User: The target is a bacterial cupin type-2 domain-containing protein.

Target sequence: MATSSSPRRMPTCRGAACAICVIAWLTAISTSTSMWCGRRYRNGCRRCSSNCPPCVRMPTMKTVTTTVKEGSPMTVESRIFSVAEYVQPSEGEPIRSVVLETRDSIIVVWHVHPGQEIAAHIHPHGQDTWTVLSGMADYFQGNGIVRALREGEIAVARPGQVHGARNTGTEPFVLVSVVASANAGFVLAER

Starting minibinder: DQEMMNMARAFVQENRGQNLSPRTRREIREMIRLTRRILRRGGVSARMQRFLQSIKQDFEDLLA

The predicted pose of the binder on its target:
């Protein structure tokens, strides 16, 4: 009878080594928007490649939780935020721009060019409330149900409800999303 | 990058259905914590967000 001691592991990946590398990678992502230059850490798991493009910073996201104001000697969190400072247009996929994260909620700004899409998804354990600031989109409700969603309207996805949107208009679709609680989860879904 | 995404998925596959050591459980809890922090903070591509949501659920399932 073959097969039982020749390891639970297949020959490819080692649990402990894989865990260390995965943790290091997630740590780098969680602490960094500072270096988007295609360069790996020189002293990390791999040497930096000589063909790195110039660094591109993702500026707005990191200032919400680490530094409220750079010149201030006190760490005082602001309670007033400008949506314009958090709008991050993207020529690729829309960026989830976080304004503020607390255990009670996450406040996000979305900017969606015409033809772009916030993929259909659910929050298994939370509500996502969208307030539309400008533009319009087709709002996905699951099971192929689509409704127009436009400036001045509020859309609510309760736990488990499918939601997403495609900007079928000609102007940017901009909205504020509040996800409550911060532990809501995220699962991709079909429209 | 794709190599690291593949490594994370391989880690889940190798540990699915196994009796996990206390060290492995601590490592998975740390992965969940980090992934949750990235997802809450934002500022990553939608592709990375979709991956992180999927893998976070897998990590949680390993501990269930």
């Amino acid at each position: 009878m073959a097969t039982s001691s020749s390891p639970r592991r297949m020959p490819t990946c080692r649990g402990a080594a894989c865990a260390i590398c995965v943790i290091a990678w997630l740590t780098a992502i969680s602490t960094s928007t500072s270096m988007w230059c295609g360069r790996r850490y020189r002293n990390g798991c791999r040497r930096c490649s000589s063909n790195c493009p110039p660094c591109v910073r993702m500026p707005t996201m990191k200032t919400v939780t680490t530094t409220v104001k750079e010149g201030s000697p006190m760490t005082v969190e602001s309670r007033i935020f400008s949506v314009a400072e958090y709008v991050q247009p993207s020529e690729g996929e829309p960026i989830r721009s976080v304004v503020l994260e607390t255990r009670d909620s996450i406040i996000v700004v979305w900017h969606v060019h015409p033809g772009q899409e916030i993929a259909a998804h659910i929050h298994p354990h939370g509500q996502d409330t969208w307030t539309v600031l400008s533009g319009m989109a087709d709002y996905f409700q699951g099971n192929g149900i689509v409704r127009a969603l436009r400036e001045g309207e509020i859309a609510v996805a309760r736990p488990g409800q499918v939601h997403g949107a495609r900007n079928t208009g000609t102007e940017p679709f901009v909205l504020v999303s509040v996800v409550a609680s911060a532990n809501a989860g995220f699962v991709l879904a079909e429209r | 990058d794709q190599e690291m995404m593949n490594m994370a998925r391989a880690f889940v596959q190798e540990n699915r259905g196994q009796n996990l050591s206390p060290r492995t459980r601590r490592e998975i809890r740390e992965m969940i914590r980090l992934t949750r922090r990235i997802l809450r903070r934002g500022g990553v591509s939608a592709r990375m967000q979709r991956f992180l949501q999927s893998i976070k659920q897998d990590f949680e399932d390993l501990l269930a």

Reply: All structures and binding effects here are computed predictions, not laboratory measurements.

User: In the first trial, does the binder mutation Q49->I reduce affinity for the target?

Reply: No, predicted affinity seems steady, so the starting design remains the running best. Q49, in the binder's third helix, has no stable target contact. Isoleucine reaches the target's R96 and F186, but the binder shifts and its F11 loses touch with target C18. The gain and loss may offset each other.

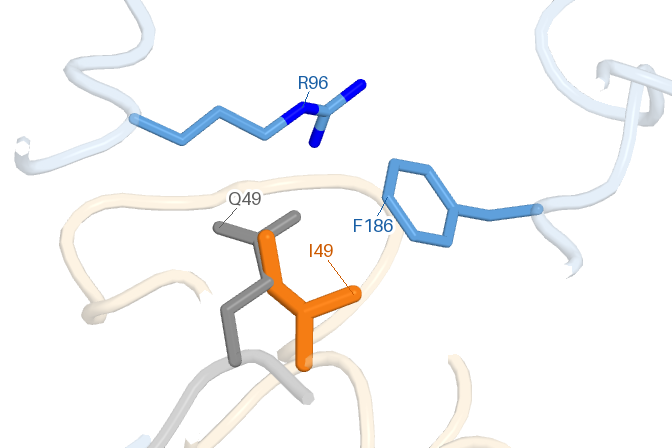
Q49->I near target R96 and F186, with the old side chain gray, the new one orange and target residues blue. Dashes in these pictures mark polar contacts in a single prediction; the text counts only contacts that most of the models share.

User: Would you expect A10->Y/Q53->M to help the binder engage the target?

Reply: No, modelled engagement seems unaffected, and neither mutation is kept. In the first helix, A10 grazes target C13, and the much larger tyrosine only grazes target R14. In the third helix, methionine rests against target F186, where glutamine has no lasting contact. The pose shifts, with no evident net benefit.

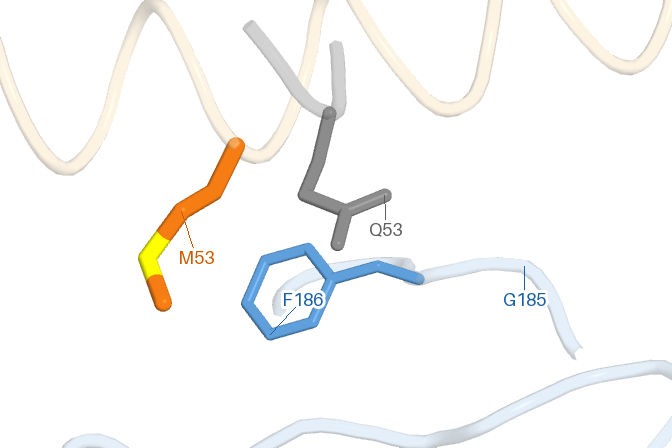
Q53->M beside target G185 and F186.

User: After D1->N/R41->V, does binding go down?

Reply: No, it is predicted to stay level, leaving the running best unchanged. Asparagine turns the binder's faint N-terminal contact with target W25 into a hydrogen bond. In the second helix, R41 hydrogen-bonds to the backbone of target I29 and S30; valine's side chain cannot, and meets target T33 instead. The binder also moves, separating its F11 from target C18.

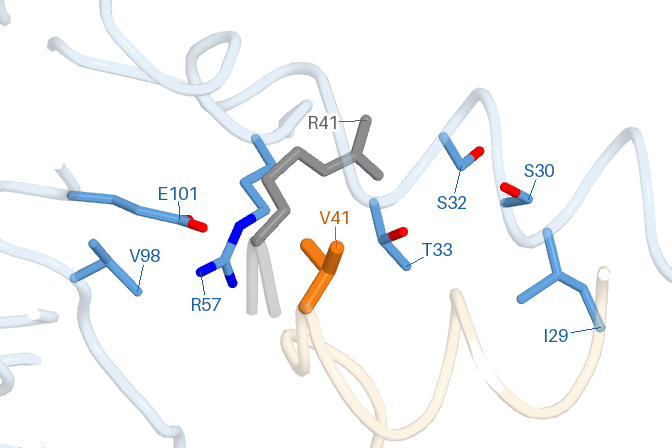
R41->V among target I29, S30, T33 and nearby residues.

User: Does R50->S/Q53->R reduce the binder's affinity?

Reply: No, computed affinity is about the same, and the pair is not carried forward. Neither original third-helix residue holds a target contact. In a shifted pose, serine lies against target F186 and L188, while the new arginine only brushes F186. Touching this hydrophobic patch is apparently not enough in itself.

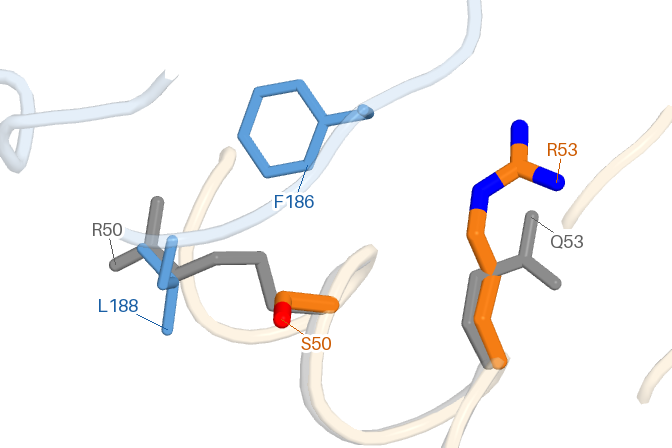
R50->S/Q53->R by target F186 and L188, with the old binder overlaid on the new pose.

User: Would you expect F11->E/R40->E to help engagement?

Reply: No, it is predicted to hinder engagement, so the starting design stays. The binder's F11, in the first helix, covers target G15, C18 and A19, while its R40, in the second, has no consistent partner. The variant cannot be placed reliably, so its contacts are unknown. Swapping an aromatic ring for a charge at a nonpolar surface is a plausible cause, though the mutations are not tested separately.

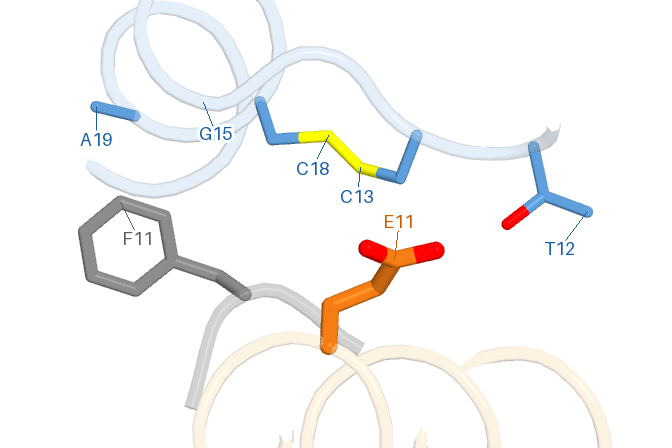
F11->E overlaid on the earlier pose, near target G15, C18 and A19.

User: After R47->E/R50->A, does binding to the target drop?

Reply: No, predicted binding rises sharply instead, making this the running best. Neither third-helix arginine has a stable target contact. With the binder repositioned, A50 nestles against target F186 and L188, and E47 also meets L188, despite lying near the like charge of target E93.

Elsewhere, binder V44 gains a backbone-to-backbone hydrogen bond with target R96, and binder S45 and A46 reach target E93 and F186 respectively, although binder R41 loses its packing against target S30. Shedding two long, positive side chains may let this helix settle closer, but neither mutation can take sole credit.

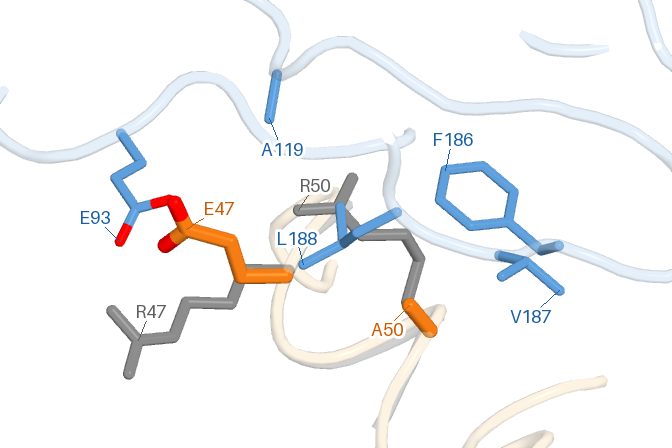
R47->E/R50->A near target E93, F186 and L188, with the old binder overlaid on the new pose.

User: On this new background, does Q49->I reduce affinity?

Reply: No, modelled affinity increases, and I49 joins the running best. Glutamine now already lies against target R96 and F186, and isoleucine keeps those partners. Its branched hydrocarbon probably suits the phenyl ring and the arginine's aliphatic stem better than a polar amide does. The same mutation makes no difference in the first trial, suggesting that its value depends on how the helix is seated.

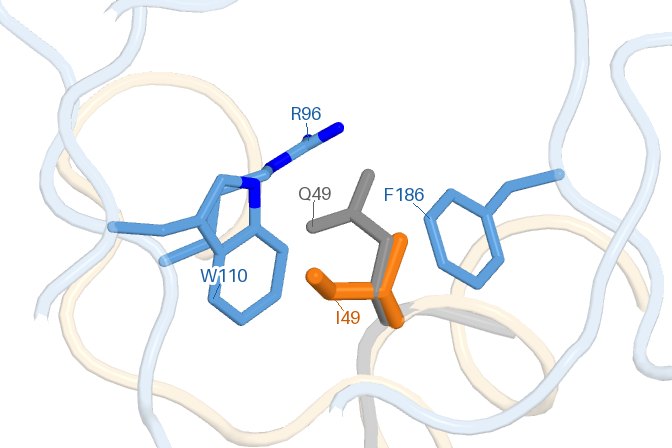
Q49->I with target R96, W110 and F186.

User: Would you expect I49->R/A50->R to help the binder engage?

Reply: No, it is expected to hinder engagement severely, and is discarded. In the running best, I49 sits against target R96 and F186, and A50 against target F186 and L188. No trustworthy pose emerges for the variant. Repulsion from target R96 and crowding of the hydrophobic patch are reasonable guesses at the cause.

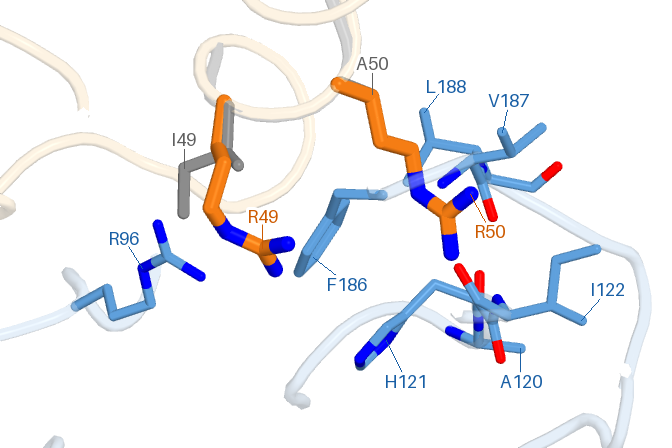
I49->R/A50->R overlaid on the earlier pose, near target R96, F186 and L188.

User: With T35->S/Q53->E, does binding go down?

Reply: No, it goes up in the prediction, and both mutations enter the running best. Binder position 35, in the second helix, only skims target L26 with either side chain. At position 53, glutamate settles against target G185 and F186, which glutamine merely brushes. That closer fit may explain the gain, but a contribution from serine cannot be excluded.

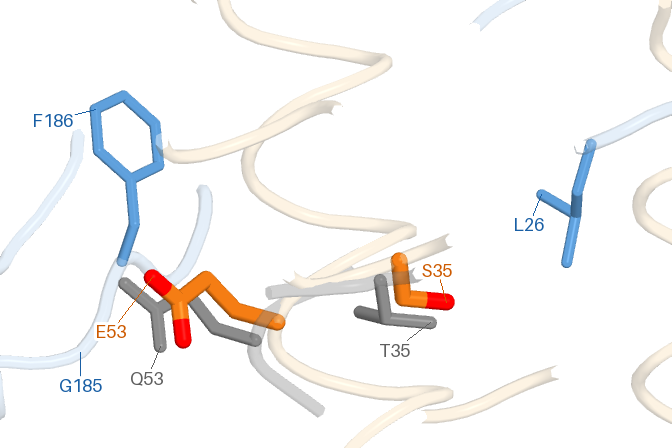
T35->S/Q53->E with target L26, G185 and F186.

User: Does M7->L/F51->V reduce affinity for the target?

Reply: Yes, predicted affinity falls steeply, so the running best stands. In the first helix, M7 contacts target C21 and V22, whereas leucine contacts target C13 and C21. In the third, F51 leans on target W25, which the shorter valine hardly reaches. Binder I55 picks up a contact with that tryptophan, apparently too little to compensate. Lost aromatic packing is a likely cost, though either mutation could contribute.

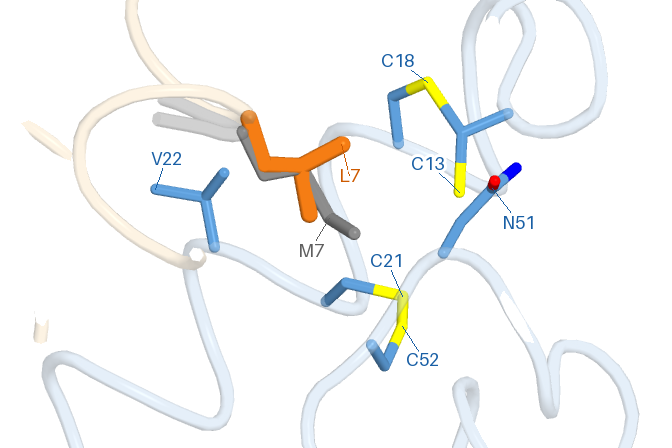
M7->L near target C13, C21 and V22, with the old binder overlaid on the new pose.

User: Would you expect L39->W to help engagement?

Reply: No, modelled engagement is far poorer, and leucine stays. L39, in the second helix, lightly touches target R96, V98 and E101. Tryptophan presses against target R96, E101 and I106, and binder M48 gains contact with target I29. These added contacts do not explain the decline; perhaps the bulky ring is awkward to accommodate beside charged residues.

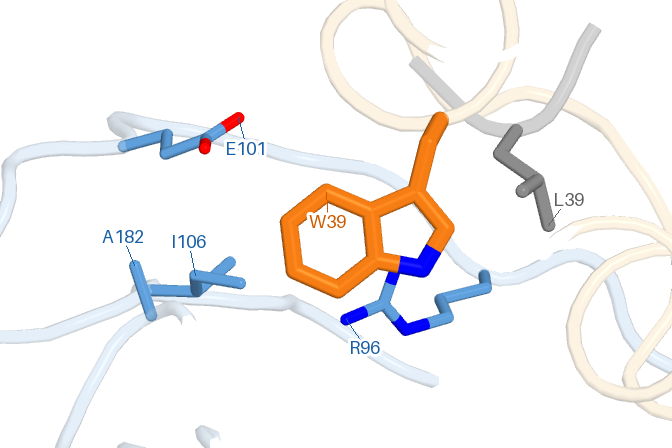
L39->W among target R96, E101, I106 and A182.

User: After E14->A/I49->E, does binding weaken?

Reply: Yes, computed binding weakens greatly, and the pair is dropped. Alanine removes the first helix's faint contacts from E14 to target G15 and A16. Glutamate at position 49 still lies against target R96 and F186, and even forms a salt bridge with R96. The cost of stripping water from a carboxylate beside a phenyl ring may outweigh that bridge. This fits isoleucine's advantage over glutamine in this pose, although E14->A could share the blame.

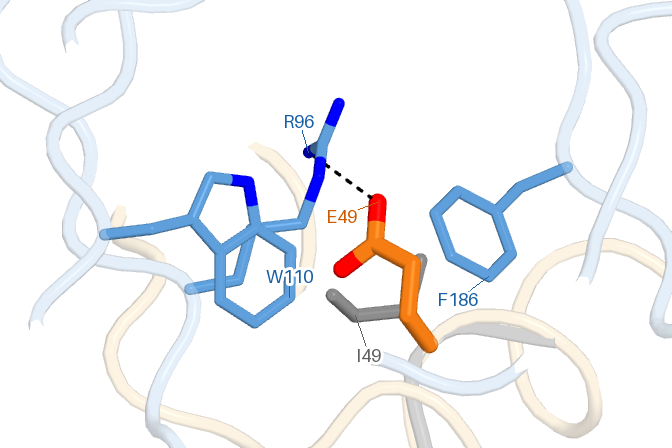
I49->E beside target R96, W110 and F186.

User: Does R23->T reduce the binder's affinity?

Reply: No, affinity seems steady in the prediction, and the running best keeps R23. Neither side chain at this second-helix position makes a lasting target contact, which is consistent with the lack of effect.

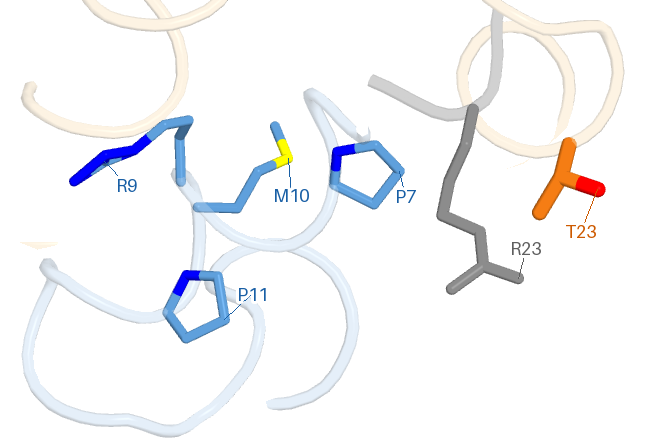
R23->T with target P7, R9, M10 and P11.

User: Would you expect M31->D/R41->E to help it engage the target?

Reply: No, it is predicted to hinder engagement badly, so neither second-helix mutation is kept. M31 spreads over the target's hydrophobic A19, V22, I23 and L26. Aspartate hydrogen-bonds to the backbone of target I23, but its packing shrinks to V22 and L26. Glutamate at binder position 41 loses arginine's hydrogen bonds to the backbone of target I29 and S30, and just grazes S30 and V98. Both a charge in a nonpolar patch and the missing donor could hurt.

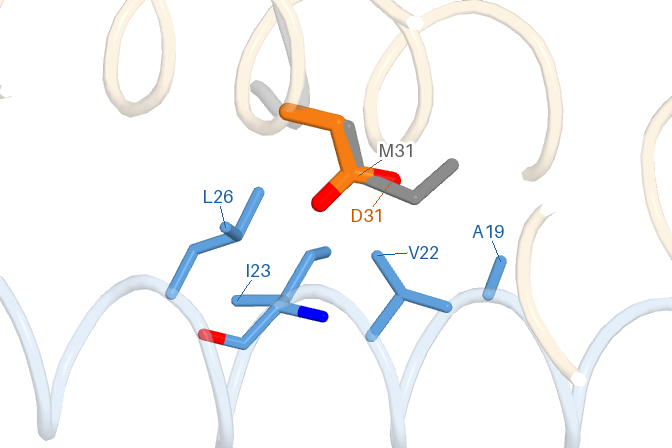
M31->D against target A19, V22, I23 and L26.

User: After E27->D/L39->A, does binding go down?

Reply: Yes, predicted binding goes down a long way, and the running best is unchanged. Both sites are in the second helix. Aspartate retains glutamate's contacts with target A19 and I23, while alanine gives up leucine's light touch on target R96, V98 and E101. Binder R40 gains a salt bridge to target E101, and binder E53 loses its packing against target G185. These modest changes do not readily account for so large a drop.

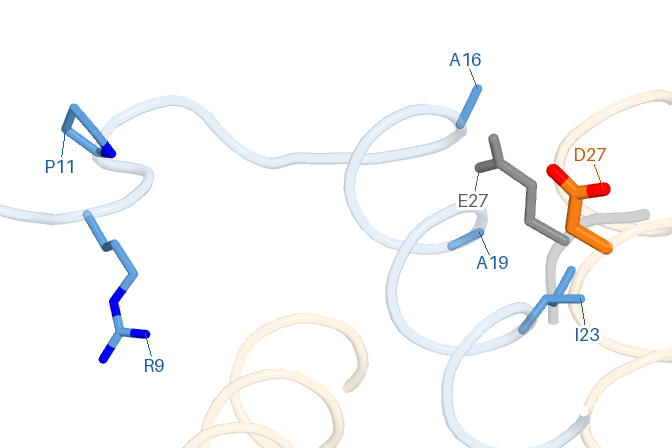
E27->D near target A16, A19 and I23.

User: Does Q18->R reduce affinity?

Reply: No, modelled affinity holds level, and the mutation is not adopted. Position 18 lies in a binder loop, where neither glutamine nor arginine keeps contact with the target, so the added charge seems to have little to act on.

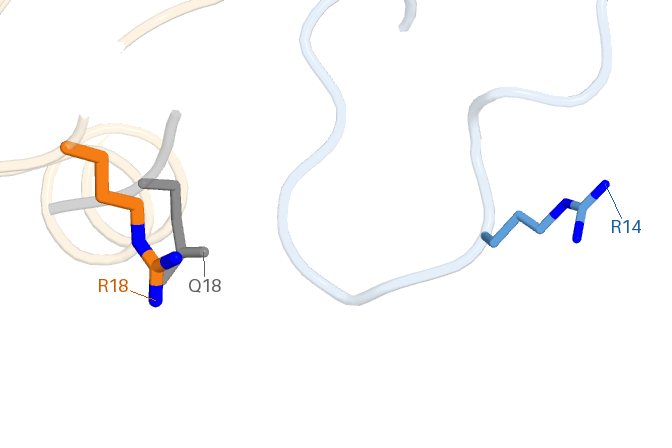
Q18->R with target R14.

User: Which design is best overall, and what does this target want from a binder?

Reply: The best carries T35->S/R47->E/Q49->I/R50->A/Q53->E and is predicted to bind far better than the start, with a confidently modelled interface.

Final sequence: DQEMMNMARAFVQENRGQNLSPRTRREIREMIRLSRRILRRGGVSAEMIAFLESIKQDFEDLLA

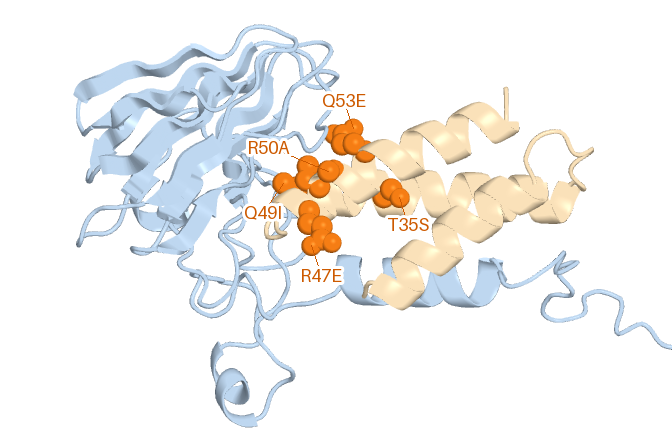
The whole final complex, with the target pale blue, the binder pale orange and side chains that differ from the start as orange spheres.

The predictions favor a binder that covers two regions. One is the target's largely hydrophobic helix from A19 to S30. It is met by the binder's nonpolar M4, M5, M7, A8, F11, M31, L34, I38, M48 and F51, with E27 and E30 alongside and R37 and R41 supplying hydrogen bonds. Paired trials suggest keeping aromatic rings at 11 and 51 and methionines at 7 and 31. Arginine at 41 suits the target backbone, though a valine variant is tolerated on the starting design.

The other comprises the target's loops around E93, R96, F186 and L188. Here binder G43 and V44 form backbone hydrogen bonds with target R96, and the predictions favor hydrophobic isoleucine at 49, the only gain traced to a single mutation. They also favor small alanine at 50 together with glutamate at 47, and glutamate at 53 together with serine at 35.

They disfavor tryptophan at binder position 39, shortening 27 and 39 together, and variants that put charges at 11, 31, 49 or 50 or reverse the charge at 41, although the evidence on charge comes from paired mutations. Matching each side chain's size and polarity to its patch appears to matter more for predicted binding than simply adding contacts.